An isoleucine at the end of a short helix sits in the middle of this site, with a small glycine-containing loop just past it and hydrophobic side chains and lysines nearby. The target is a helix-turn-helix transcriptional regulator from Bacteroidota, possibly a single domain of it, and the binder is a 126-residue nanobody, numbered sequentially along its chain. All structures and binding outcomes here were computed, and none was tested by experiment.

Target: MPVMLSAVVEAKKEELGVTQKGLASILGIGAPKLSQILNGKRDPDVGFLKSLHQKLGIDGNFILEKV

Starting nanobody: QVQLQESGGGLVQAGGSLRLSCAASGGISNVFSMAWFRQAPGKAREFAAGINLDVGRTDYEDSVKGRFTISRDNAKNTMYLQMNSLKPEDTAVYYCAAFGNERGPGGTPVGLKVYWGKGTQVTVSS

This is the structural model for those sequences.
Amino acid sequence: MPVMLSAVVEAKKEELGVTQKGLASILGIGAPKLSQILNGKRDPDVGFLKSLHQKLGIDGNFILEKV
Amino acid sequence: QVQLQESGGGLVQAGGSLRLSCAASGGISNVFSMAWFRQAPGKAREFAAGINLDVGRTDYEDSVKGRFTISRDNAKNTMYLQMNSLKPEDTAVYYCAAFGNERGPGGTPVGLKVYWGKGTQVTVSS
């Protein structure tokens, strides 16, 4: 069963003990942008996907399968 | 390794102000974000304020927005939290946190490394 980006990001929020605002702060993006990407209202750009891999350590193969 | 040292905590009356400092040393060039967390008695540790060092963006939880200001002095490698209009509900141990890239053999990203300070107590009396 494929794992959605939102599920992986949610797991990171719980691991770090942060709200969505807190995670957006760590990633350096606005909380509205993060929310829109996670609820499907906005497509993730390359910079966001790179941040998931480089800053949060999410597997690169997983990320590439979801673009 | 990044080491973090908080200071500036103490006892203050409601309505008062405190300024917390977090001095960072060690391998700080890998740190891309810093934050203040707080843990009130009987509660889980929670994010309060953050600063992204790549873009300079600051972010705050709603409960502190407008009252707390996070800032950084790059020359001193020190992050600050100015806390104004303090309330008894702000009573907590405040922790400095730093978020860095961890790389394995060959420079491959391994994940996020979080460094924590020891914490500093802030007590707000009514």

In the starting model, the binder's F32, S33 and F99 gathered around target I26. CDR2 followed the target's loop at G28 and I29, while CDR3 reached H53, L16 and L56. Binder D54 and D62 formed salt bridges with target K55 and K21, respectively. Each variant was built on the best design so far, the baseline, and compared with it.

## V110T

V110T left predicted binding about the same. Neither valine nor the similarly shaped, more polar threonine made steady contact with the target from this CDR3 position, and the baseline stayed.

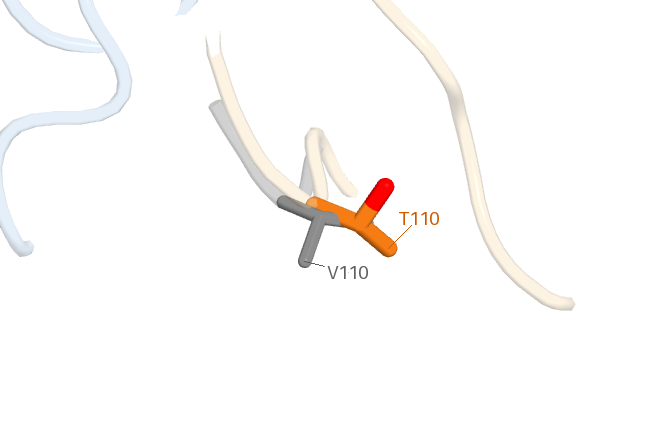
V110T, with no target residue near enough to draw; close-ups show old side chains in gray, new ones in orange and target residues in blue. Each close-up shows one of several predicted models, with close polar atoms joined by dashes; the text counts only contacts that most of the models share.

## R57K

R57K was predicted to bind more weakly. The CDR2 arginine had lain against target G28 and I29 and hydrogen-bonded to the I29 backbone. Lysine kept the charge but gave no reliable pose, suggesting that charge alone could not replace arginine's flat guanidinium group.

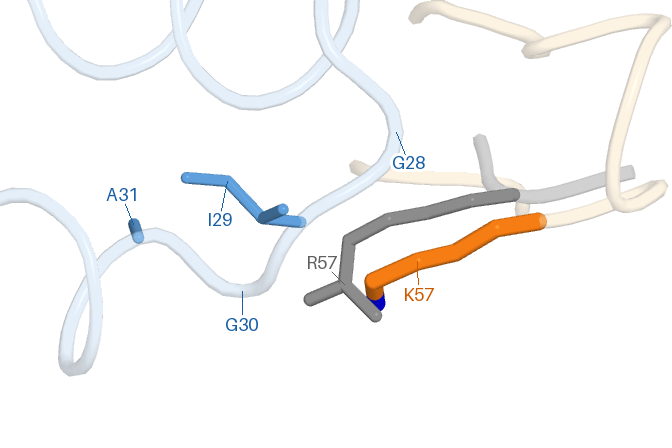
R57K beside target G28, I29, G30 and A31.

## V114G

V114G outperformed in silico and became the baseline. Both residues at this CDR3 position only grazed target L16, but framework W116 now rested on target V18, perhaps because glycine gave it room or loosened the loop. The gain came even though binder R57 lost its hydrogen bond and D59 its packing on target S25.

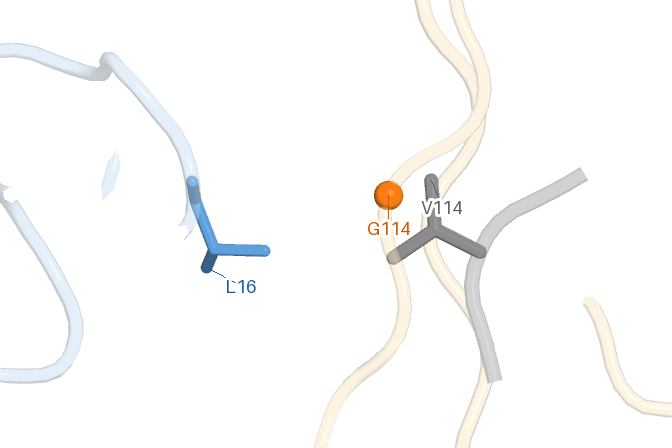
V114G beside target L16.

## N52T

N52T was predicted to destabilize the complex. The CDR2 asparagine had hydrogen-bonded to the backbone of target S25 and I26 and packed against G28; the shorter threonine probably could not reach as far. Binder S33 and D59 picked up hydrogen bonds, but the salt bridge from D54 to target K55 disappeared.

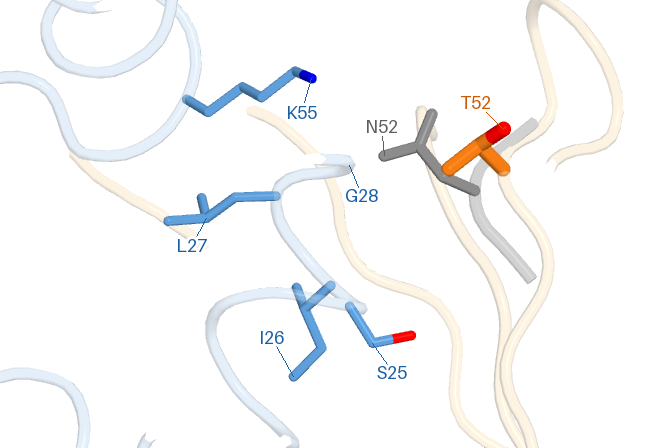
N52T with target S25, I26, L27, G28 and K55.

## F32I + D59K

F32I + D59K underperformed badly in silico, and no dependable pose emerged. The pair removed a CDR1 ring lying on target I26 and K55 and reversed a CDR2 charge near target S25. Either change could have been responsible.

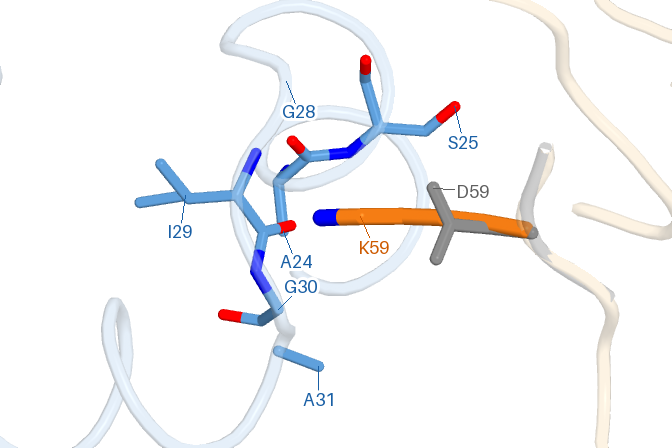
D59K, laid onto the earlier design's pose, with target A24, S25, G28, I29, G30 and A31.

## V55T + F99I

V55T + F99I was predicted to bind far more weakly, with no convincing placement on the target. Binder V55 had only skimmed target G28, whereas F99 in CDR3 had covered V18 and I26. Losing the ring seemed the likelier cause, though neither change was tried alone.

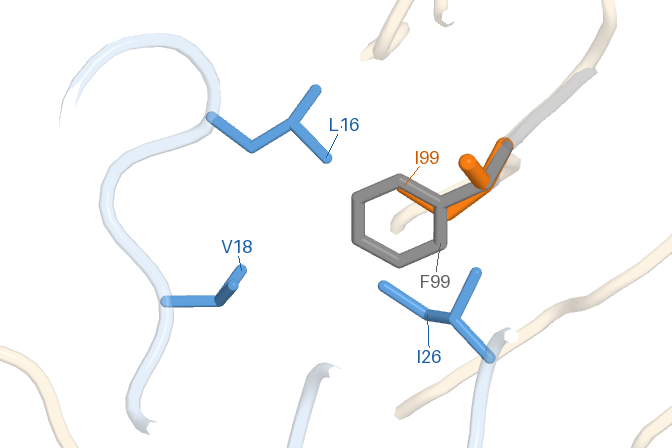
F99I with target L16, V18 and I26.

## S33H + F99L

S33H + F99L was predicted to destabilize the complex severely, leaving its pose uncertain. Both original residues had pressed on target I26. Histidine may have crowded it, or leucine may have covered it less well than a ring.

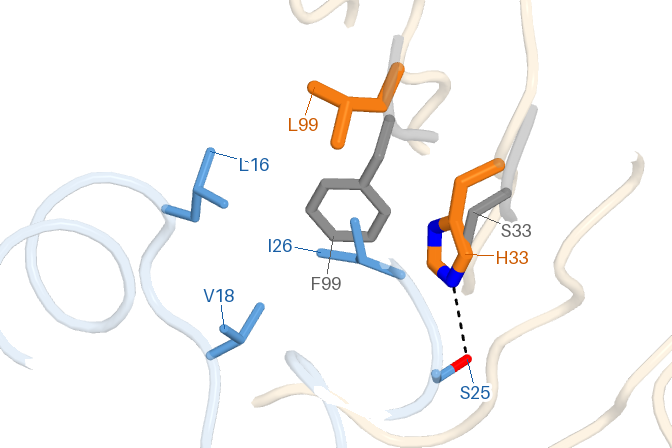
S33H + F99L with target L16, V18, S25 and I26.

## L112I

L112I was predicted to bind more tightly and was carried forward. In CDR3, isoleucine met the same target residues as leucine: L16, K55 and L56. Elsewhere, binder F99 reached target L16, N101 hydrogen-bonded to the target's K55 backbone, and E61 packed against target K21. Branching closer to the backbone may have seated the loop better.

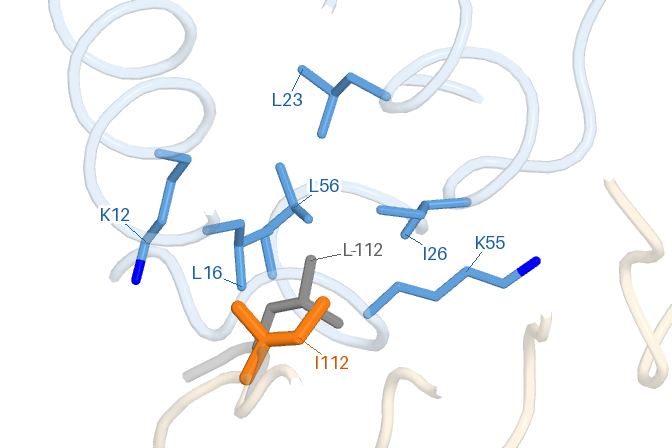
L112I among target K12, L16, L23, I26, K55 and L56.

## F99W

F99W underperformed in silico. Tryptophan kept hold of target V18 and I26 but lost L16, and binder W116 came away from V18. The larger ring apparently fitted this hydrophobic patch less neatly.

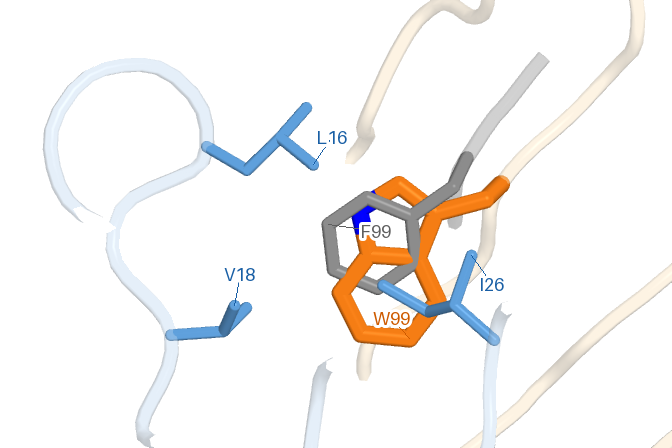
F99W with target L16, V18 and I26.

## F32Q

With F32Q, the nanobody was predicted to bind more weakly. Phenylalanine had spanned target I26 and K55, while glutamine merely brushed K55. Binder S33 also left I26, N101 lost its hydrogen bond, and P109 left target Q54, so the ring probably helped position its neighbours.

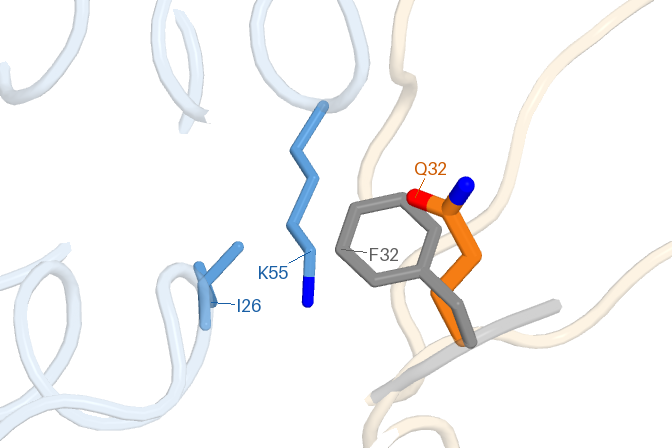
F32Q beside target I26 and K55.

## E102I + V110T

E102I + V110T outperformed in silico, and both changes entered the baseline. Binder position 102 had no steady contact before or after, and 110 stayed at the fringe of target G57, so contacts did not explain the gain. The earlier neutral result for V110T pointed toward E102I, but came from a different baseline.

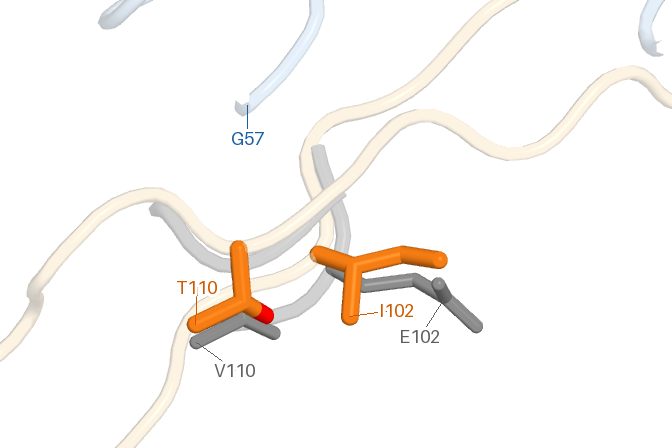
E102I + V110T with target G57.

## G56S

G56S was predicted to destabilize the complex greatly. Neither residue steadily touched the target, yet binder S33, F99 and P109 lost their packing on target I26, L16 and H53, respectively. New contacts between I112 and target K55 did not compensate. The CDR2 turn may need a backbone shape that glycine adopts most easily.

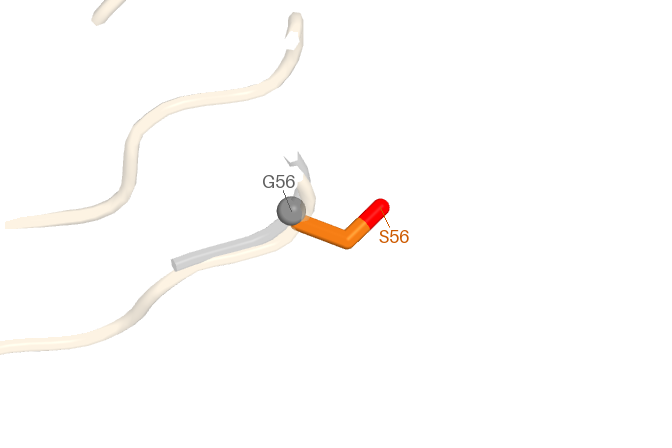
G56S, with no target residue near enough to draw.

## R57N

R57N underperformed by a wide margin in silico and yielded no trustworthy pose. Asparagine was probably too short to reproduce arginine's packing along target G28 and I29, and it also lacked the charge.

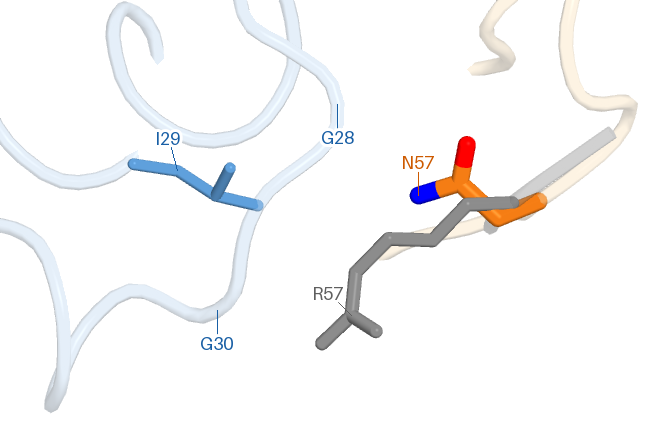
R57N beside target G28, I29 and G30.

## S33N + N52T

S33N + N52T was predicted to bind much more weakly, and its pose was unresolved. It enlarged the serine against target I26 and removed the amide that bonded to the S25 and I26 backbone. N52T had already hurt alone; what S33N added remained uncertain.

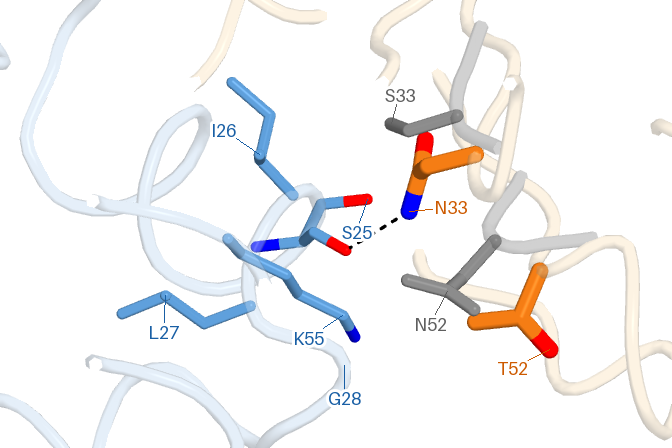
S33N + N52T with target S25, I26, L27, G28 and K55.

## R57F

R57F was predicted to destabilize the complex sharply. The ring kept contact with target G28 and I29 and added G30, but binder E61 lost its packing and salt bridge with target K21, whose new partner was the Y60 backbone. Taken with lysine and asparagine, this suggested that the position needs arginine's combination of reach, flatness and charge.

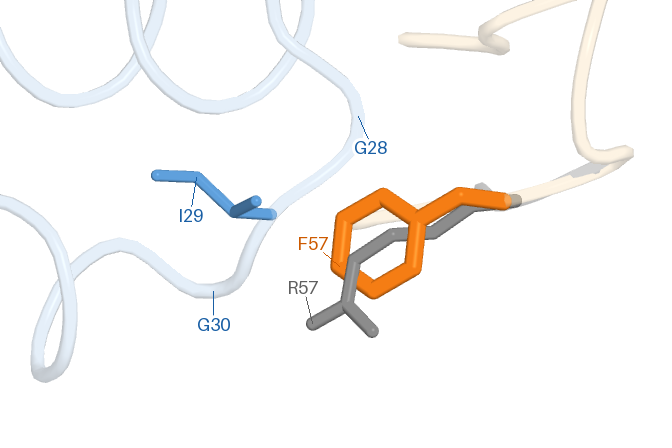
R57F beside target G28, I29 and G30.

## D59F

D59F underperformed in silico. Aspartate had been at the margin of target S25 and I29, whereas phenylalanine packed against both and G28. Binder R57 lost its hold on that loop, as though displaced by the ring, and S33 left target I26, although I112 gained contacts with target K55.

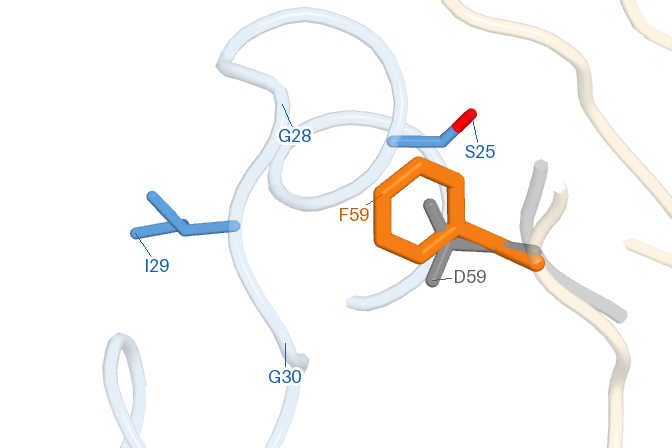
D59F with target S25, G28, I29 and G30.

## G50S + T108F

G50S + T108F was predicted to bind far more weakly and could not be placed with confidence. Binder G50 in CDR2 had lightly touched target S25, as T108 in CDR3 had H53. Added bulk at either spot may have prevented a close approach.

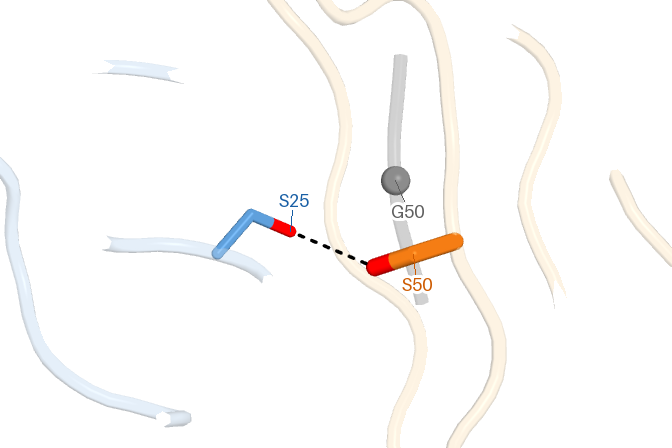
G50S beside target S25.

## N101T + R103Y

N101T + R103Y was predicted to stabilize the complex and became the baseline. Asparagine had by then only glancing contact with target Q54 and K55, but threonine hydrogen-bonded to the backbone of both. Tyrosine gave up arginine's faint contact with Q54. The new bonds offered a plausible explanation, though removing a positive charge near the target's K55 might also have helped.

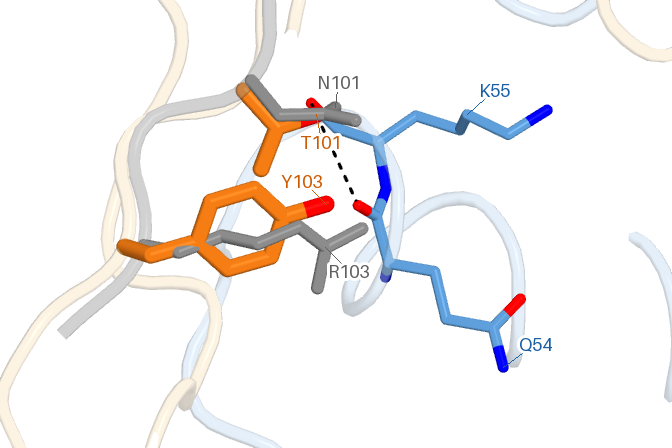
N101T + R103Y with target Q54 and K55.

## S33R + G114Y

S33R + G114Y underperformed heavily in silico, with no credible pose. It placed large side chains where serine had fitted against target I26 and glycine had sat near L16. Crowding at either position was plausible.

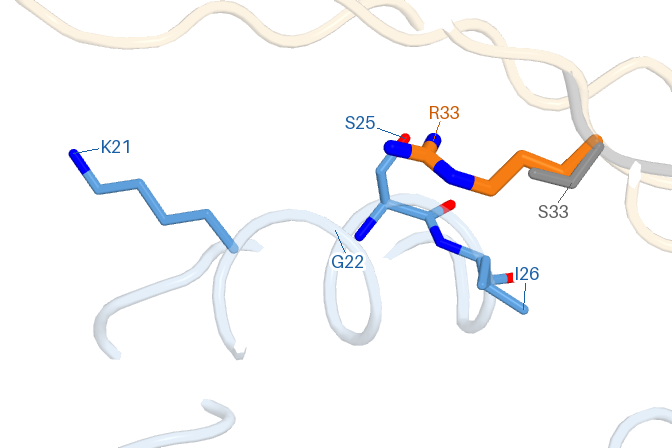
S33R, laid onto the earlier design's pose, with target K21, G22, S25 and I26.

## The resulting design

The best design carried N101T + E102I + R103Y + V110T + L112I + V114G, all in CDR3. It was predicted to bind far more tightly than the start, with a confidently modelled interface.

Final nanobody: QVQLQESGGGLVQAGGSLRLSCAASGGISNVFSMAWFRQAPGKAREFAAGINLDVGRTDYEDSVKGRFTISRDNAKNTMYLQMNSLKPEDTAVYYCAAFGTIYGPGGTPTGIKGYWGKGTQVTVSS

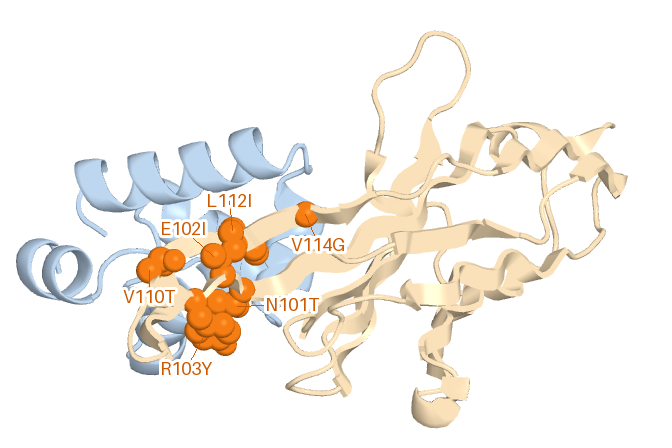
The final complex, with the target in pale blue, the binder in pale orange and side chains that differ from the start as orange spheres.

## What the predictions favor

The predictions favor closely fitted hydrophobic cover over the target's I26, L16, V18 and L56. On the binder, that meant phenylalanine at 32 and 99 and isoleucine at 112, with framework F37 and W116 on V18 and glycine at 114.

Around that core, they favor polar groups that reach the target's backbone: binder N52 to I26, and T101 to Q54 and K55. Arginine suited binder position 57, along the target's G28 and I29. The acidic side chains stayed paired with lysines in the final model, binder D54 with target K55, and E61 and D62 with K21, although none was varied.

The changes to avoid were replacing binder R57 or G56, shortening N52, making F32 polar, enlarging F99 and putting a ring at 59. Larger residues at 33 and 50 and aliphatic ones at 99 also fared poorly, but only in pairs, so those warnings are less certain. Extra contacts at one position were no advantage in these models when established ones were lost elsewhere.